# Changing a minibinder against a ubiquitin-conjugating enzyme spm2-like protein

Target sequence, the spm2-like protein from Pectinidae: MANKGTSKGEVVVPRNFRLLHELESGEKGCGDGTVSWGLTRSDDDTLRDWTCTIIGPANSNFESRIYSVKIICDDDYPVCQPIVTFTTKINLPFVSPDGKVDVHRLVGGWNPSYTIQKILLDLRVQMRNNTRNKQPADGNFF

Starting binder, 94 residues: MEERKLVEKNGKEYTLYADVKENSLVFRVEDNDTGELIFFESLKGYSFTPEELKENFEAMVEFFENMSKKSLERLVKAKFGVGEEALEKYLANQ

Backbone model:
């Protein structure tokens, strides 16, 4: 039998309790105001579809822009990472040409304690770290 | 094996449960004033020791106790998991 019990110090809480907490945090405007998150439809009782924003950092090629990000928290969230996709075009590490984010590489391996807010802030750190670097030509990867 | 705790919140009384049955971790909330189940979530593939179950239950209780009134109202209205096939199977195995 597959054993998905605790991995020494990790706690499994109900998905919907966790997502209600994250929803409340987004509604209260927690953090420094550079990112926002909330349900795509306010009456979405599944808590699945999230619309998020990231304000482009000052003194960067992202400055003065608001980037839209869609996050899908499926039934396995937060045990498993969510699906994260930019809906605003962007050139950024760990983001494919169609906007899909490699969350595992972004956060250094998923942890059930990680949140929507952390994902958005980590994406903004990538923007900060790549303010003026040229992107590789199409098809070039390390 | 089962953990339970009575919680009074926003002038209403609830009982929270966590148990493990047949490799499933099950969370439930009952509204004691109406007698209705208002929350059910079953996570398959878990085999917990009693201490692991207690840790998870304590976290569930903490999340519930810290919910805002608005979040609790949403939970009560949505009745997450209530009416699903997994709940019916769980009740049949009582």
């Amino acid at each position: 039998m597959a054993n998905k019990g605790t991995s020494k110090g990790e706690v499994v809480v109900p998905r919907n309790f966790r997502l209600l907490h994250e929803l409340e945090s987004g509604e209260k405007g927690c953090g420094d105001g550079t990112v926002s998150w909330g349900l795509t439809r306010s009456d979405d009782d599944t808590l699945r579809d999230w619309t998020c924003t990231i304000i482009g950092p000052a003194n960067s090629n992202f400055e003065s822009r608001i980037y839209s990000v869609k996050i899908i928290c499926d039934d396995d969230y937060p045990v498993c990472q969510p699906i994260v996709t930019f809906t605003t075009k962007i050139n950024l590490p760990f983001v494919s040409p169609d906007g899909k984010v490699d969350v595992h590489r972004l956060v250094g391996g998923w942890n059930p304690s990680y949140t929507i807010q952390k994902i958005l802030l980590d994406l903004r750190v990538q923007m900060r770290n790549n303010t003026r670097n040229k992107q590789p030509a199409d098809g070039n990867f390390f | 094996m089962e953990e339970r705790k009575l919680v009074e919140k926003n002038g209403k009384e609830y009982t929270l449960y966590a148990d493990v049955k047949e490799n499933s971790l099950v969370f439930r909330v009952e509204d004691n004033d109406t007698g209705e189940l208002i929350f059910f979530e079953s996570l398959k593939g878990y085999s917990f020791t009693p201490e692991e179950l207690k840790e998870n239950f304590e976290a569930m209780v903490e999340f519930f106790e810290n919910m805002s009134k608005k979040s609790l109202e949403r939970l009560v209205k949505a009745k997450f998991g209530v009416g699903e096939e997994a709940l019916e199977k769980y009740l049949a195995n009582q």

The site on the target centered on a loop running through Val11, Val12, Val13 and Pro14, and the helix after it, which presented Phe17, Leu20, His21 and Glu24. An acidic loop containing Asp45 lay to one side. The binder met this surface with two strands, two helices and several loops.

Every structure and outcome here was computed, and none was measured. Each design was made from the incumbent, the best design so far, and compared with it.

## Leu25 to Val and Tyr46 to Asp

In silico, this pair left affinity about the same, and the incumbent stayed. The binder's Leu25, on strand 3, had touched the target's Val12, while its loop residue Tyr46 had touched the target's Lys4 and Val12. Neither shorter replacement made a lasting contact, suggesting that this packing contributed little.

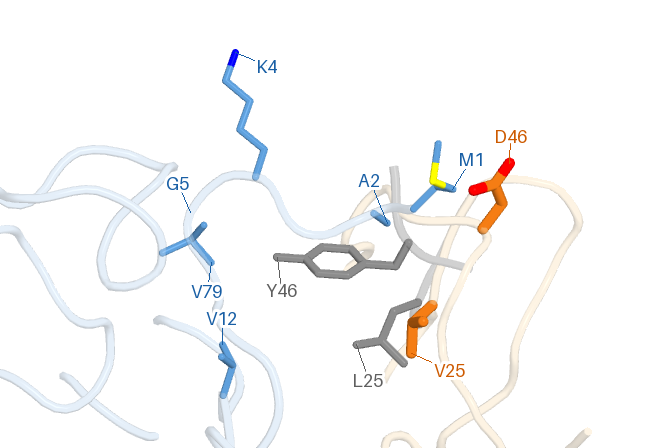
Leu25 to Val and Tyr46 to Asp near the target's Lys4 and Val12, with old side chains gray, new ones orange and target residues blue. Only one of the repeated predictions is pictured each time, with dashes for its possible hydrogen bonds; the text goes by what most predictions agree on, which may be fewer bonds.

## Phe27 to Tyr

Next came Phe27 to Tyr, which made no real difference to predicted binding and was not kept. The strand 3 ring still lay against the target's Pro14, and its new hydroxyl allowed a hydrogen bond to the target's Val12 backbone. Some packing disappeared elsewhere, perhaps offsetting that gain.

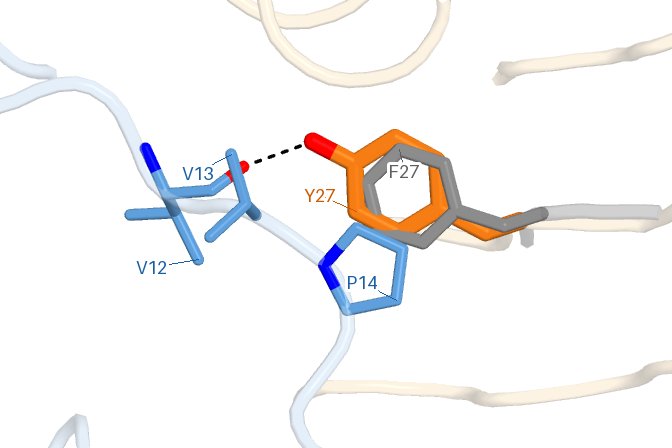
Phe27 to Tyr beside the target's Val12, Val13 and Pro14.

## Asn23 to Ala

The Asn23 to Ala variant was expected to keep roughly the incumbent's affinity, and it was set aside. Neither side chain at this loop position engaged the target consistently, so there was probably little to gain or lose.

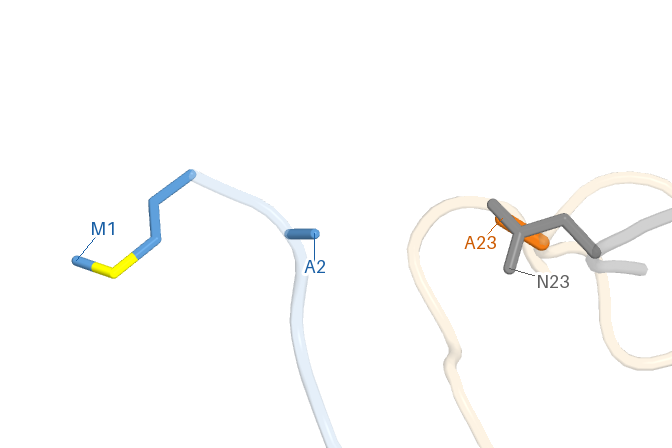
Asn23 to Ala with the target's Met1 and Ala2.

## Met67 to Phe and Arg74 to Val

The modelled complex with these changes bound less tightly than the incumbent, which remained. In the binder's loop, Phe67 kept methionine's contact with the target's Phe17 and added its Leu20. On helix 2, Arg74 had formed a salt bridge with the target's Asp45 and a hydrogen bond to its Ser42 backbone; valine kept only the packing on the target's Leu20. Removing a positive charge beside an acidic loop was a plausible cause, although neither change was tested alone.

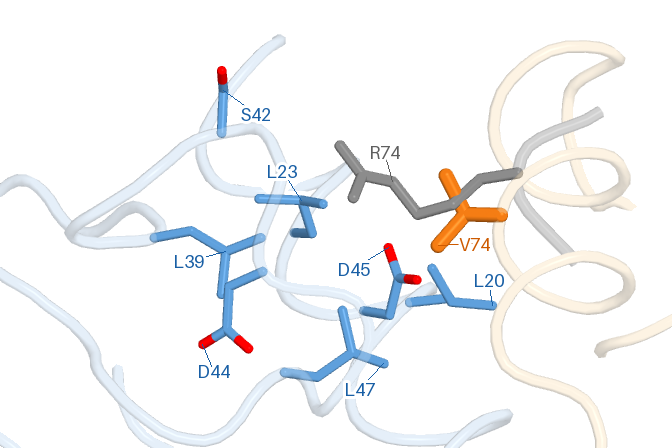
Arg74 to Val near the target's Leu20, Ser42 and Asp45.

## Phe27 to Tyr and Asn56 to His

With both changes in place, the binder outperformed the incumbent in the predictions and replaced it. Tyr27 again hydrogen-bonded to the target's Val12 backbone. On helix 1, His56 preserved asparagine's hydrogen bond to that residue and its packing on the target's Val11 and Val12. The binder's Met67 and Ser71 also reached the target's Leu20.

Since tyrosine alone had been neutral, the gain seemed to need histidine, either by itself or in partnership. Its ring may have fitted the valines better while still offering a hydrogen bond.

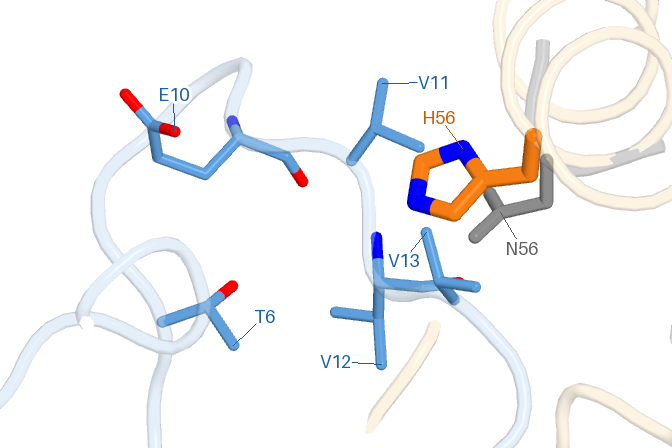
Asn56 to His beside the target's Val11 and Val12.

## Met60 to Lys and Phe63 to Lys

These substitutions sharply reduced predicted affinity and were discarded. On helix 1, Met60 had covered the target's Pro14 and Phe17, while Phe63 had sat among its Val13, Phe17, Arg18 and His21. The variant could not be placed reliably on the target. Burying two charges against a largely nonpolar patch was probably too costly.

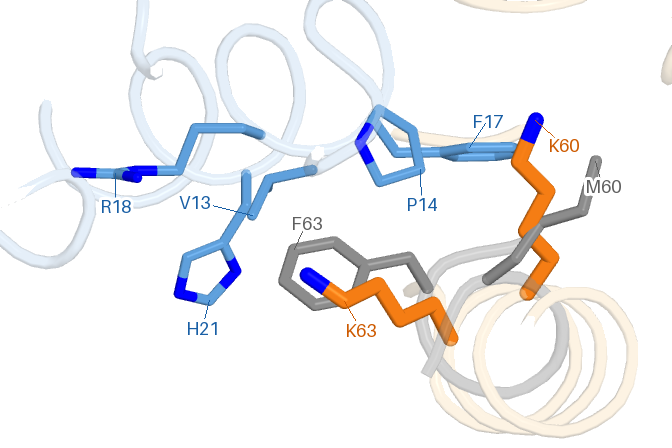
Met60 to Lys and Phe63 to Lys with the target's Val13, Pro14, Phe17, Arg18 and His21.

## Glu41 to Asn

In silico, this change lowered affinity, so the incumbent stood. Glu41, on strand 4, had hydrogen-bonded to the target's Arg15 backbone, whereas asparagine only rested against its Pro14. A carboxylate is a good acceptor for an exposed backbone NH, and the shorter, neutral side chain apparently could not substitute.

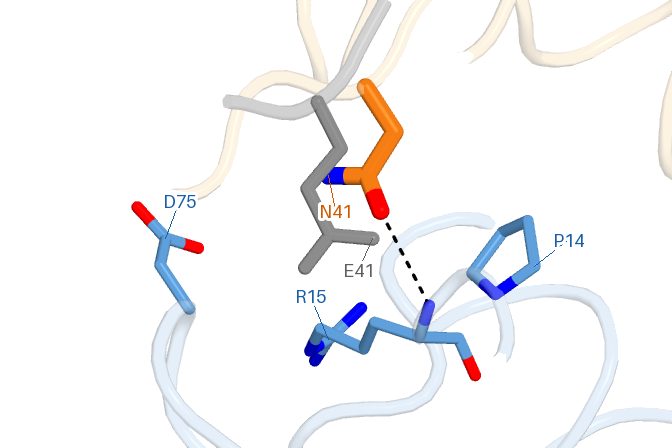
Glu41 to Asn near the target's Pro14 and Arg15.

## Phe63 to Gln

Then came Phe63 to Gln, which hurt predicted binding and was dropped. Glutamine still touched the target's Val13 but gave up its Phe17, Arg18 and His21. Even an uncharged polar group fell short here, which suggested that the broad nonpolar ring mattered in its own right.

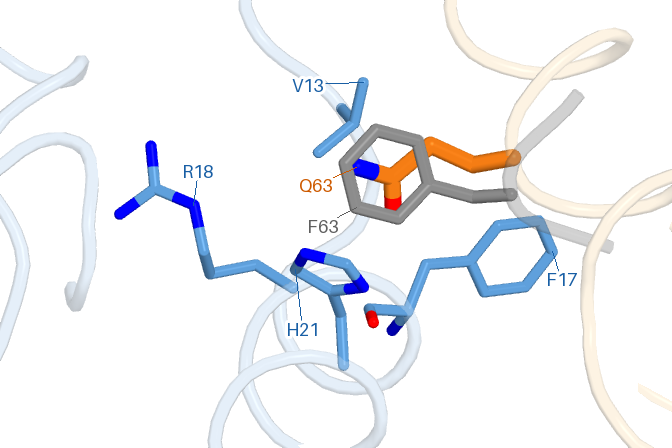
Phe63 to Gln among the target's Val13, Phe17, Arg18 and His21.

## Glu55 to Met and Met67 to Leu

This variant was predicted to lose affinity and was not retained. On helix 1, Glu55 had only grazed the target's Val11, and methionine settled against it. Leu67 kept the target's Leu20 but traded its Phe17 for His21. Losing Phe17 may have outweighed the added packing, though the two changes could not be separated.

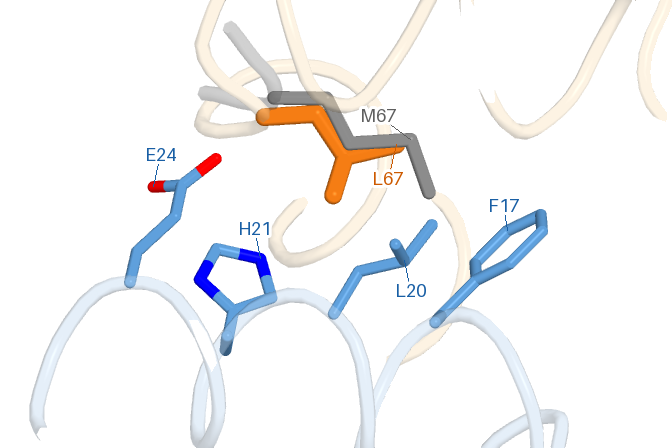
Met67 to Leu near the target's Phe17, Leu20 and His21.

## Tyr46 to Phe and His56 to Arg

The complex with this pair was computed to bind less tightly, leaving the incumbent in place. Phe46 lost tyrosine's contact with the target's Val12. Arg56 still touched that valine, but lost the hydrogen bond to its backbone and the packing on the target's Val11. The binder's Tyr27 lost its backbone hydrogen bond too. Since an earlier design had tolerated losing Tyr46, arginine was the likelier cause, though this remained an inference.

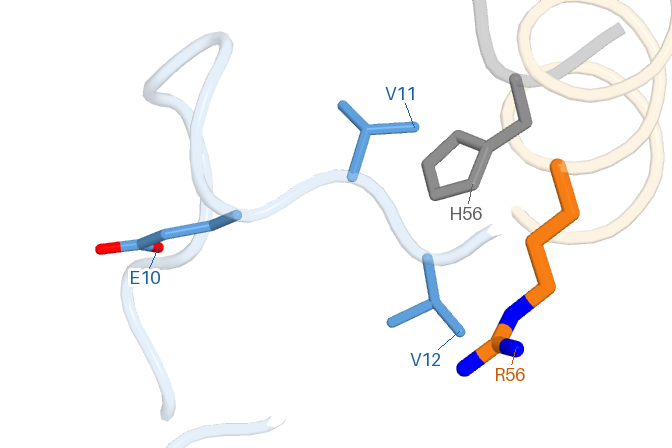
His56 to Arg beside the target's Glu10, Val11 and Val12.

## Met67 to Ser and Phe80 to Ile

With these changes, the binder fell far below the incumbent in the predictions and was discarded. Met67 had spanned the target's Phe17 and Leu20, and the loop residue Phe80 had rested on its Arg15, Asn16 and Asp75. No dependable binding arrangement emerged. Shrinking both side chains plausibly removed support from two parts of the interface at once.

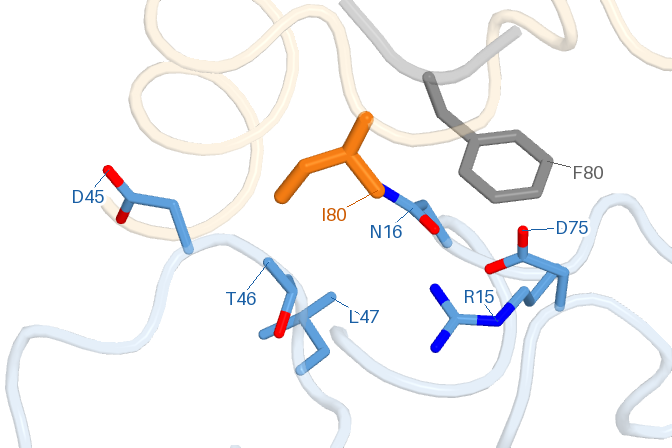
Phe80 to Ile, with the variant laid onto the earlier design's pose, near the target's Arg15, Asn16 and Asp75.

## Phe48 to Leu

This substitution enhanced predicted affinity, and the design became the incumbent. The loop residue Phe48 had touched the target's Gly5 in the starting design, but by now it had no stable contact, and leucine made none either. The binder's Leu43 newly met the target's Val12. A local rearrangement was possible, but the contacts did not clearly explain the gain.

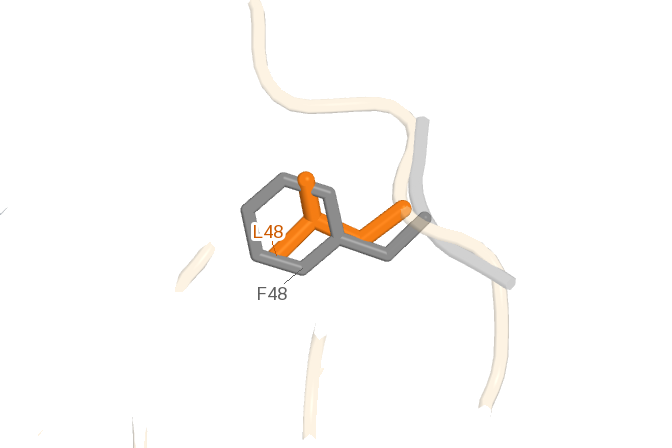
Phe48 to Leu, with no target residue close enough to be drawn.

## Leu75 to Tyr and Phe80 to Met

In silico, this pair lowered affinity greatly, and it was not carried forward. On helix 2, Tyr75 kept leucine's contacts with the target's Phe17 and Leu20 and added its Asn16. Met80 left the target's Arg15 and Asp75 for its Asp45 and Leu47, and made a backbone hydrogen bond with its Asn16. The bulkier tyrosine may have crowded the interface, or the lost phenylalanine ring may have been decisive.

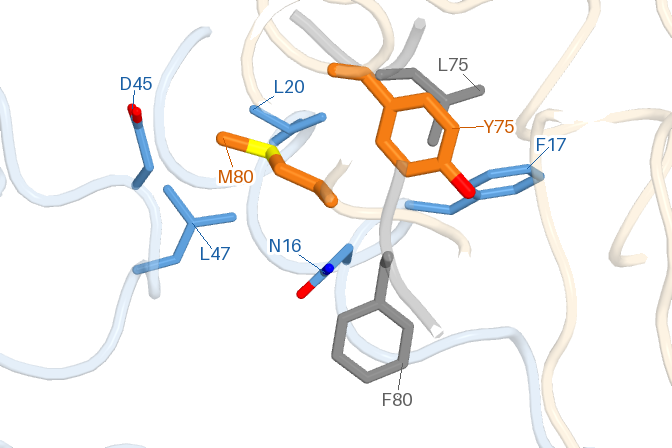
Leu75 to Tyr and Phe80 to Met, with the old binder laid onto the new pose, near the target's Asn16, Phe17, Leu20, Asp45 and Leu47.

## Glu55 to Lys and Phe64 to Trp

Glu55 to Lys with Phe64 to Trp hurt predicted binding, so the incumbent held. On helix 1, position 55 still only brushed the target's Val11, and Trp64 met its Phe17 as phenylalanine had. The binder's Val29 lost contact with that ring, hinting at crowding by tryptophan, but the charge reversal could also have contributed.

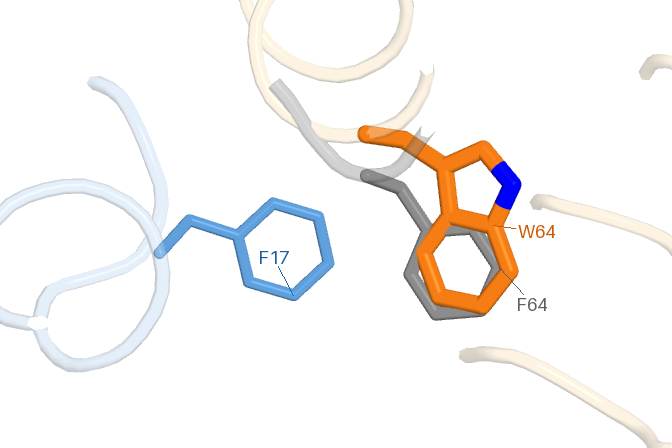
Phe64 to Trp beside the target's Phe17.

## Glu52 to Arg

The Glu52 to Arg variant was expected to retain about the same affinity and was not adopted. On helix 1, glutamate had no persistent contact in the incumbent, while arginine hydrogen-bonded to the target's Glu10 backbone. At the edge of the site, such a bond may have been worth little more than the bonds to water it replaced.

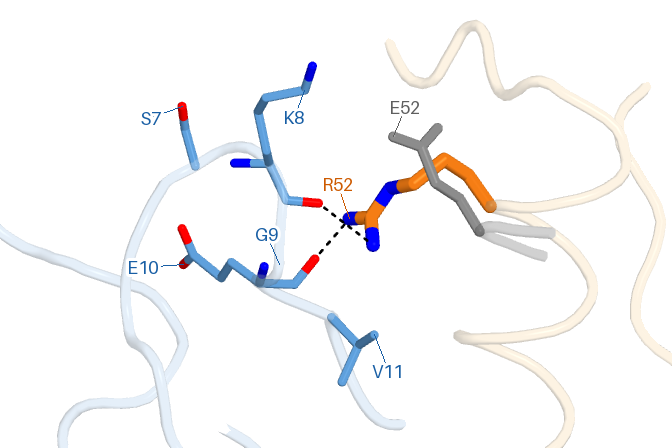
Glu52 to Arg near the target's Gly9, Glu10 and Val11.

## Glu41 to Asn, with Leu48 present

The modelled complex bound less tightly than the incumbent, which was kept. As before, asparagine exchanged the hydrogen bond to the target's Arg15 backbone for packing on its Pro14. The same result in a second background strengthened the case for glutamate.

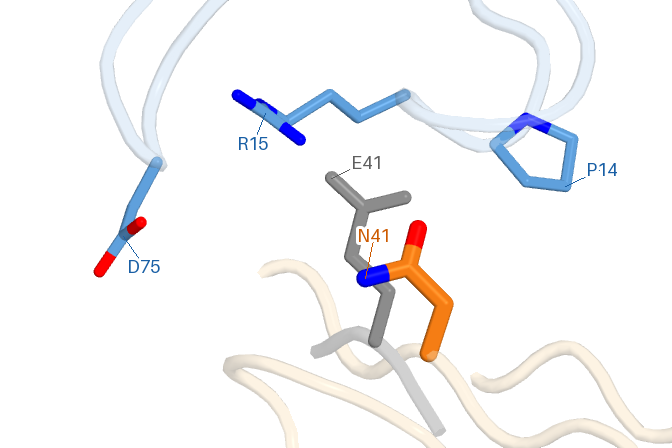
Glu41 to Asn with the target's Pro14, Arg15 and Asp75.

## The final design

The best design carried Phe27 to Tyr, Phe48 to Leu and Asn56 to His. It was predicted to bind far better than the starting design, with a confidently modelled interface.

Final sequence: MEERKLVEKNGKEYTLYADVKENSLVYRVEDNDTGELIFFESLKGYSLTPEELKEHFEAMVEFFENMSKKSLERLVKAKFGVGEEALEKYLANQ

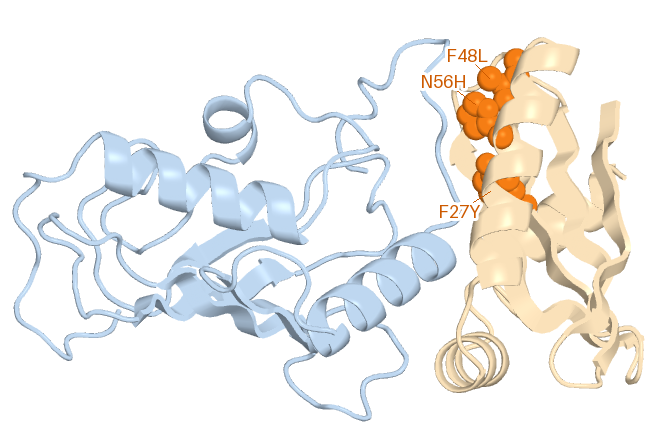
The whole final complex, with the target pale blue, the binder pale orange and the side chains that differ from the start as orange spheres.

## What this target wants from a binder

The predictions favored nonpolar cover over the target's Pro14, Phe17 and Leu20, supplied by the binder's Phe39, Met60, Phe63, Phe64, Met67 and Leu75, with Phe80 alongside. The evidence was clearest for an aromatic ring at position 63, since the others were changed only in pairs or, for Phe39, not at all.

Around that patch, they favored polar groups that reached the target's backbone: the binder's Glu41 at the target's Arg15, and its Tyr27 and His56 together at the target's Val12. The binder's Arg74 appeared well suited to the target's acidic loop. Leucine was preferred to phenylalanine at binder position 48, for unclear reasons.

The predictions argued against charged or polar side chains on the nonpolar patch and against replacing Glu41 with asparagine. More tentatively, they disfavored added bulk at binder positions 64 and 75 and the loss of Met67 or Phe80. Binder positions 23, 25, 46 and 52 looked tolerant, and an extra contact alone was no guarantee of better predicted binding.